Reading a nanobody interface on a DUF2383 protein

The target is a DUF2383 domain-containing protein from Bacillota, or possibly one domain of it. Its site is a helical surface where charged side chains surround nonpolar patches.

Target sequence: MNGNAELLNFVYQNAQMGVNTMKQIIDLVGEGALKEYLRKQLVGYEEFQQKARKMLNENGCDENEIGMLDRLKTYLMINAQTMMDRGEDHIAKMLITGSNMGIVEAVQNRKRYENAEKEILKLMEQLQHFEEKNVEELKKFL

Starting nanobody: QVQLQESGGGLVQAGGSLRLSCAASGSLSRFQFVGWYRQAPGKQREFVAISAGSSTNYAGSVKGRFTISRDNAKNTVYLQMNSLEPEDTAVYYCNVDSGAAEYWGQGTQVTVSA

Predicted structure:
């Protein structure tokens, strides 16, 4: 069990949730620094999603839902519904919490599947660092 | 540690095109994000375009008219600007971001005459 498909699906699902979340809230944020930052986050998640999908297909695998992100998916579903009329600090708080959930799962899955191919483990590391940076930058809006 | 130099600005008539270049002194492939911003006289700097890999996003005011790209072999970021209007007049700045470090160019003036 090398975990190649499991890690690639983790990247894909995490990035897909990021893309969906950014698309739901970017139009709710007024012009300014937070909206600019969310546009940057959106393109970052889109790149991870596309790369993971391509690597899954190159390895003869399809995208599959995995249970590693169920808690994050539920969190985002519930909290995205309450973002209308919320200030930037509430949006930042939700996004920071979601990113931290993804970071914890990324660390655990990198350890669980440490025998995966080097390129796939590198993609996981890049995703983790992307989320860690997101947390630090979003603190500026609290 | 990395220096960015924009070029390609100038005076152009409305409806015209310009291609901005941003030459990096180091390897551009280290940067996850590349982007363009602009600042018109008396206004705050505003977002224009950003790219990570093949993904891009644009300010609504330039979408469909401007295209960001990069050439890692030449260590250069580009902004193709088509259908220019006087409201596009500004100093344009390129930006690169590796996650750990962010760098800005000194800017190039674009002036669009009626």
């Amino acid at each position: 069990m090398n975990g190649n498909a499991e890690l690639l699906n983790f990247v894909y699902q995490n990035a897909q949730m990021g893309v969906n979340t950014m698309k739901q809230i970017i139009d709710l944020v007024g012009e300014g620094a937070l909206k600019e930052y969310l546009r940057k986050q959106l393109v970052g998640y889109e790149e991870f999603q596309q790369k993971a999908r391509k690597m899954l297909n190159e390895n003869g695998c399809d995208e599959n839902e995995i249970g590693m992100l169920d808690r994050l998916k539920t969190y985002l579903m519930i909290n995205a519904q309450t973002m209308m009329d919320r200030g930037e600090d509430h949006i930042a708080k939700m996004l920071i919490t979601g990113s931290n959930m993804g970071i914890v799962e990324a660390v655990q899955n990198r350890k669980r599947y440490e025998n995966a191919e080097k390129e796939i483990l590198k993609l996981m590391e890049q995703l983790q660092h992307f989320e860690e940076k997101n947390v630090e930058e979003l603190k500026k809006f609290l | 540690q990395v220096q960015l130099q924009e070029s390609g600005g100038g005076l152009v008539q409305a409806g015209g095109s310009l291609r901005l270049s941003c030459a990096a002194s180091g390897s551009l492939s280290r940067f996850q994000f590349v982007g363009w911003y602009r600042q018109a006289p008396g206004k705050q700097r505003e977002f224009v375009a950003i790219s990570a890999g093949s993904s891009t996003n644009y300010a609504g005011s330039v979408k469909g008219r401007f295209t960001i790209s990069r050439d890692n072999a030449k260590n250069t970021v580009y902004l193709q600007m088509n259908s220019l209007e006087p409201e596009d007049t500004a100093v344009y700045y390129c930006n690169v971001d590796s996650g750990a470090a962010e760098y800005w160019g000194q800017g190039t003036q674009v002036t669009v005459s009626a």

All structures are computed, and every verdict on binding is a prediction from a modeled interface rather than a measurement. Residues are numbered sequentially along each chain, not by an antibody scheme. Each mutant is made from and compared with the best design so far, called the reference.

What does A52R do in the binder's CDR2, where Ala52 rests against target Val43? It is predicted to be damaging. The mutant has no reliable pose, perhaps because a long, charged arginine cannot fit where a methyl group sat.

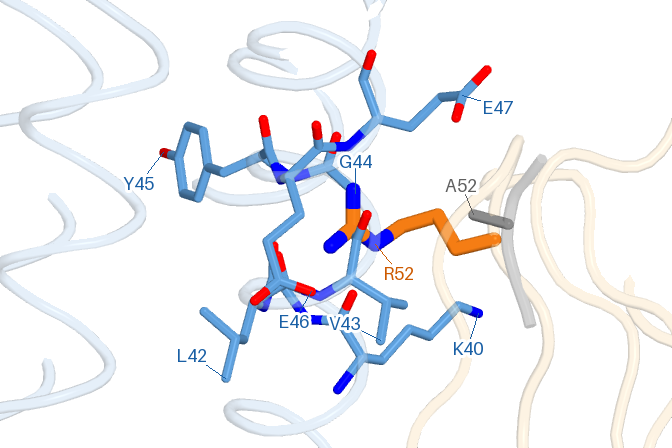
A52R laid onto the reference pose near target Lys40 through Glu47, with the old side chain gray, the new one orange and target residues blue. The close-ups each come from a single predicted structure, whose polar contacts are dashed; the discussion ignores those that don't recur across predictions.

How does S55D/D97F fare? Binder Ser55 only grazes the target, while Asp97 in CDR3 forms salt bridges with target Lys40 and Lys133. The pair is predicted to be severely damaging, and no dependable pose emerges. Losing the bridges is a plausible cause, though either mutation could contribute.

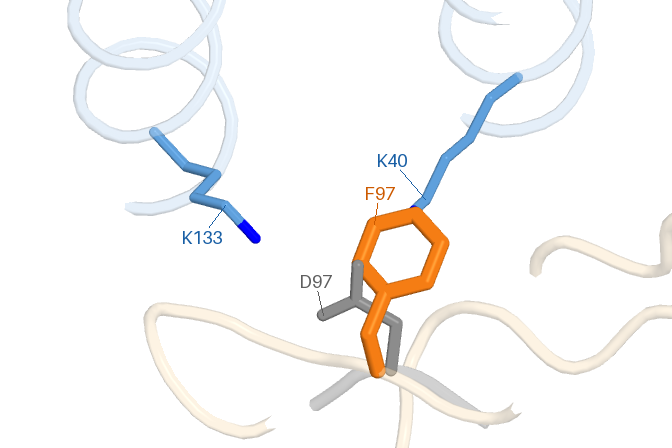
D97F laid onto the reference pose, with target Lys40 and Lys133.

Can D97Q, a neutral amide, stand in for the aspartate between those lysines? This is predicted to be highly damaging. The complex becomes uncertain, suggesting that hydrogen bonding cannot replace negative charge here.

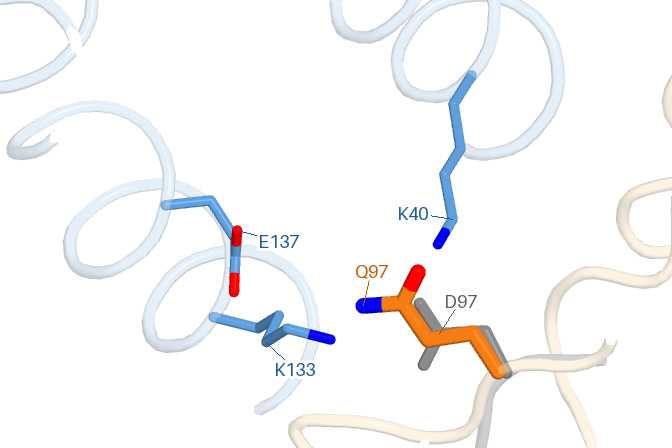
D97Q laid onto the reference pose, with target Lys40, Lys133 and Glu137.

What about F33M in CDR1, where the binder's ring packs against target Lys40, Val43, Gly44 and Phe130? Methionine is predicted to be very damaging, with no convincing placement. A flexible chain probably covers the surface exposed at Gly44 less well than a flat ring.

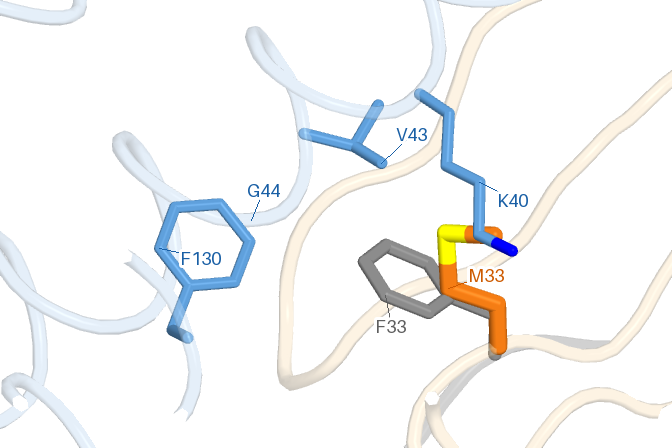
F33M laid onto the reference pose, with target Lys40, Val43, Gly44 and Phe130.

What follows from D97E, which lengthens the acid bridging target Lys40 and Lys133? It is predicted to be advantageous and becomes the reference. Glu97 pairs only with Lys133 in this model. Binder Gln32 gains target Phe48 and binder Ala52 gains target Glu47, while binder Phe33 and Phe47 lose some contacts. The extra reach may let the nanobody settle differently.

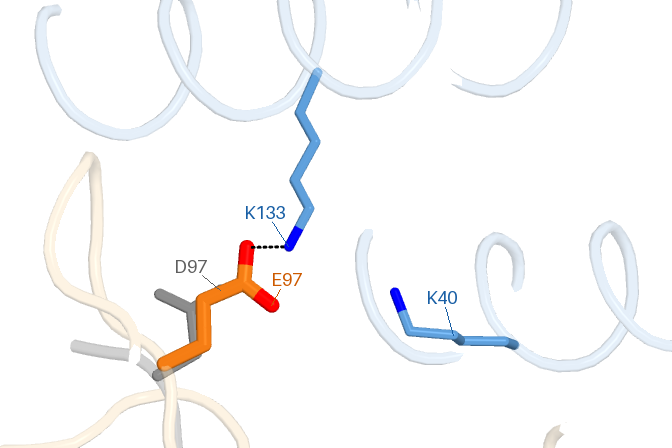
D97E with target Lys40 and Lys133, the old binder laid onto the new pose.

How does I50F/S51Y turn out, given that binder Ile50 packs on target Lys40 and Val43 and binder Ser51 just brushes Val43? The combination is predicted to be strongly damaging and yields no trustworthy pose. Two added rings may crowd CDR2, but their effects cannot be separated.

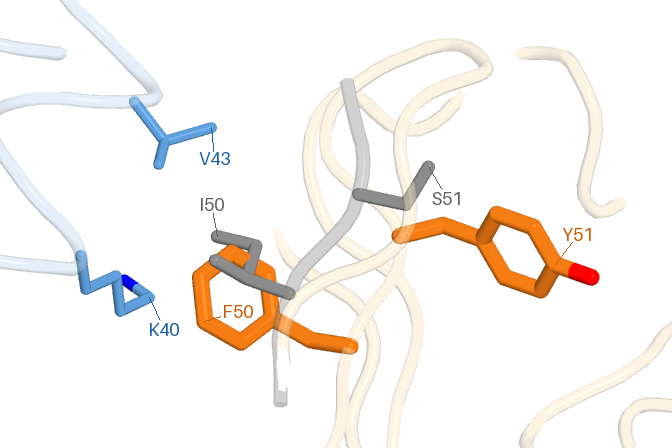
I50F/S51Y with target Lys40 and Val43.

And I50G/S98D, which alters that isoleucine along with binder Ser98, a hydrogen-bond partner of target Gln126? This mutant is predicted to be severely damaging, without a settled pose. Glycine removes a packing side chain, although the aspartate could also be responsible.

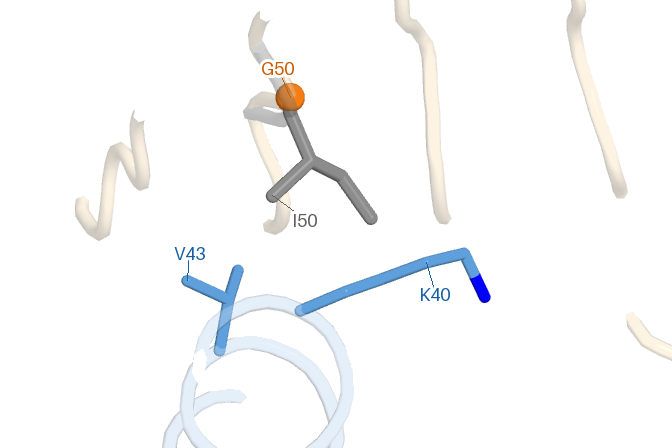
I50G laid onto the reference pose, with target Lys40 and Val43.

What does N57V bring? Binder Asn57 hydrogen-bonds to the backbone of target Arg39 and packs on Arg39 and Val43. The mutation is predicted to be highly advantageous and is carried forward. Val57 keeps both packing partners, and binder Gln32 gains hydrogen bonds to target Glu47 and the Gly44 backbone, plus contact with Phe130. Valine likely suits Val43 and the arginine's hydrocarbon stem, and may improve the seating of CDR1.

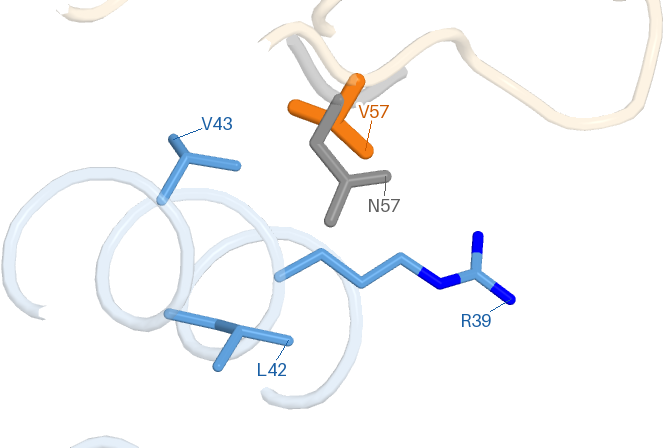
N57V with target Arg39, Leu42 and Val43.

What happens with E97D, now that binder Glu97 bridges both target Lys40 and Lys133? The reversion is predicted to be very damaging, leaving no reliable pose. Aspartate made both bridges in the starting design, so the need for length seems to depend on the rest of the interface.

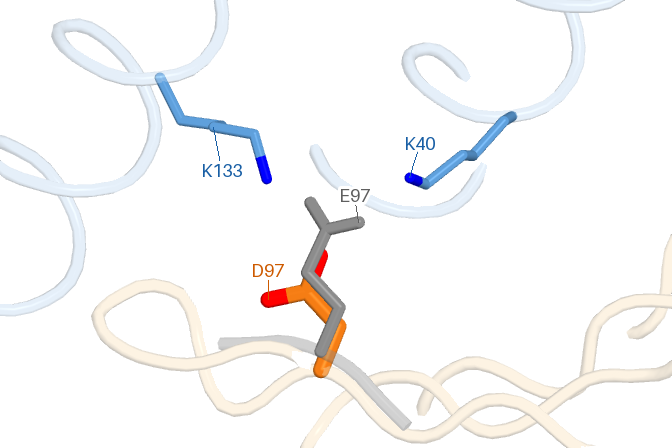
E97D laid onto the reference pose, with target Lys40 and Lys133.

Does A100D matter, when binder Ala100 has no lasting target contact? It is predicted to be strongly damaging. Asp100 merely skims target Lys122 and His129, while CDR2 loses its Ala52 contact with target Glu47 and its Ser54 hydrogen bond to target Gln50. The local contacts do not explain this distant effect.

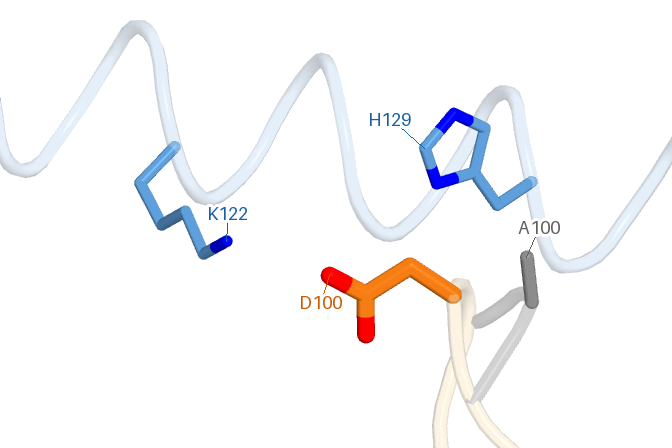
A100D with target Lys122 and His129, the old binder laid onto the new pose.

How does S55F/V57N compare? Binder Ser55 packs on target Val43 and hydrogen-bonds to target Glu46, while binder Val57 lies against Arg39 and Val43. The pair is predicted to be highly damaging. Phe55 packs on target Glu46, Glu47 and Gln50, and Asn57 keeps valine's partners, but the Gln32 contacts that arrived with valine disappear. That points toward the reversion, without isolating it.

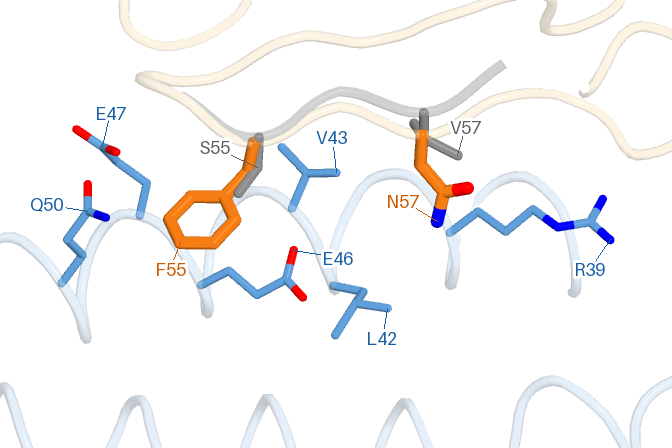
S55F/V57N with target Arg39, Leu42, Val43, Glu46, Glu47 and Gln50.

What of S55F/A100D, changing the same serine and the contact-free alanine? Together they are predicted to be advantageous, and both enter the reference. Phe55 spreads across target Val43, Glu46, Glu47 and Gln50, binder Gly53 gains a backbone hydrogen bond to target Glu47, and Asp100 only grazes His129. Since A100D alone fared badly, the ring appears to supply the gain in this background, probably by covering the nonpolar parts of those side chains.

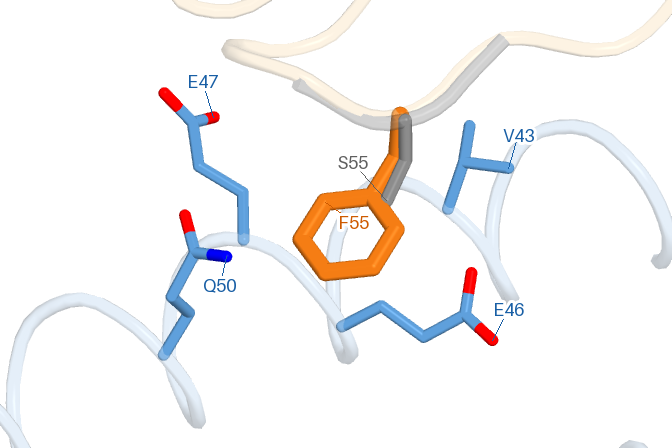
S55F with target Val43, Glu46, Glu47 and Gln50.

Where does S54Y/E102D lead? Binder Ser54 hydrogen-bonds to target Gln50, and binder Glu102 forms a salt bridge with target Lys133. The mutant is predicted to be severely damaging, and its pose is unresolved. Tyrosine's bulk, the shorter acid or both could be at fault.

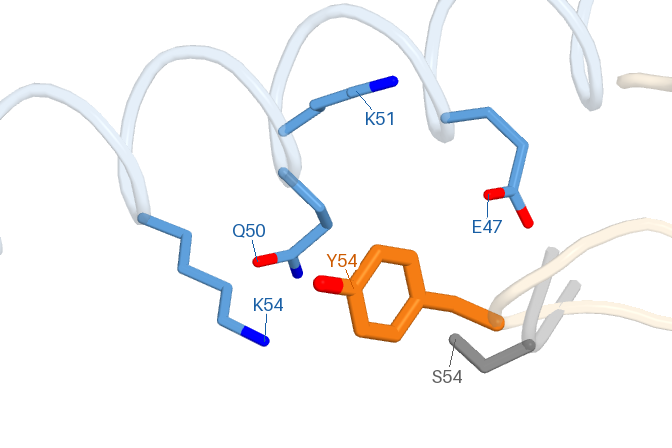
S54Y with target Glu47, Gln50, Lys51 and Lys54.

What is the effect of G99S, at a binder glycine lightly touching target His129, Phe130 and Lys133? It is predicted to be very damaging, with no credible pose. CDR3 may need glycine's backbone freedom or lack room for a side chain.

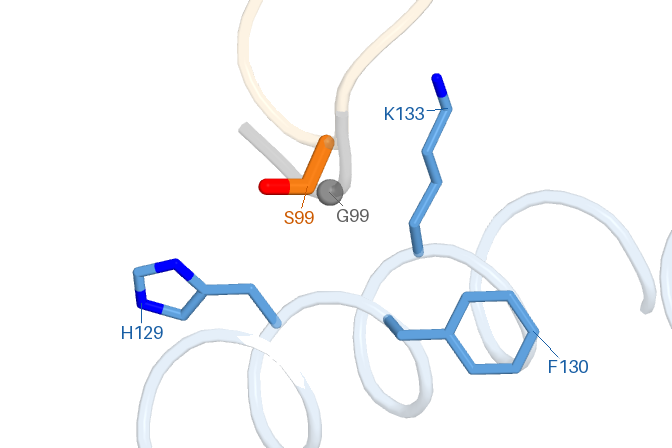
G99S with target His129, Phe130 and Lys133.

How does S98D behave alone, with binder Ser98 now just brushing target Lys133? It is predicted to be strongly damaging. No firm pose remains to show why, but another acid between Glu97 and Asp100 might strain the loop through repulsion.

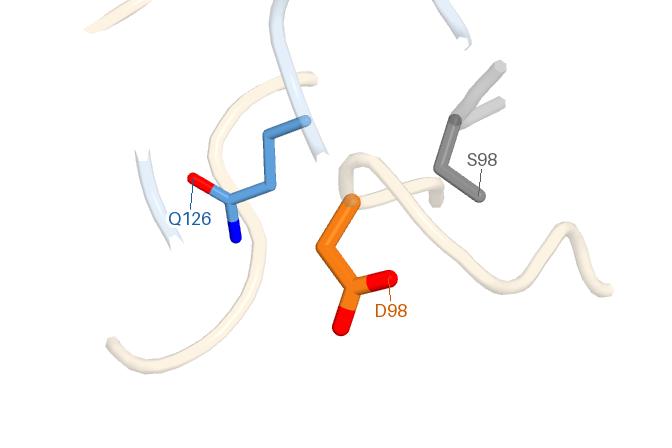
S98D with target Gln126.

What does E97R do at the binder glutamate that bridges target Lys40 and Lys133? The charge reversal is predicted to be highly damaging, and the model cannot place the mutant reliably. Repulsion from both lysines is the likely reason.

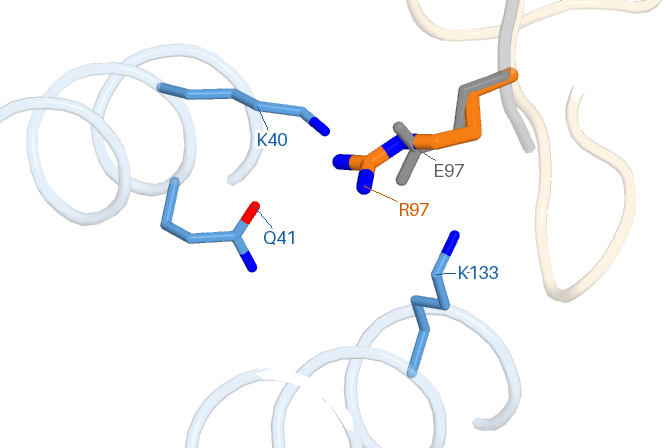
E97R laid onto the reference pose, with target Lys40, Gln41 and Lys133.

The best design carries S55F/N57V/D97E/A100D. It is predicted to be highly advantageous relative to the start, and its interface is modeled with confidence.

Final nanobody: QVQLQESGGGLVQAGGSLRLSCAASGSLSRFQFVGWYRQAPGKQREFVAISAGSFTVYAGSVKGRFTISRDNAKNTVYLQMNSLEPEDTAVYYCNVESGDAEYWGQGTQVTVSA

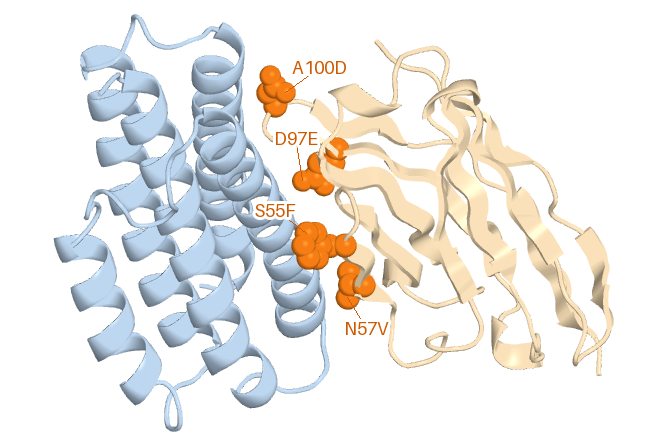
The final complex, with the target pale blue, the binder pale orange and side chains that differ from the start as orange spheres.

The predictions favor an acid at binder position 97, preferably glutamate, facing target Lys40 and Lys133, with binder Glu102 also pairing with Lys133. They favor an aromatic ring at binder position 33 over target Gly44 and Phe130, valine at 57 against Arg39 and Val43, and phenylalanine at 55 along the same helix, though that ring helps only in a mutant retaining Val57 and carrying Asp100. Binder Gln32 and Ser54 supply hydrogen bonds to target Glu47 and Gln50, and binder Ile50 packs on Lys40, but none is tested alone.

The models also favor keeping binder Ala52, Ser98 and Gly99. They argue against neutral or positive residues at 97, a long basic side chain at 52, and acids added to CDR3 without a clear partner, since Asp100 shows no predicted benefit of its own.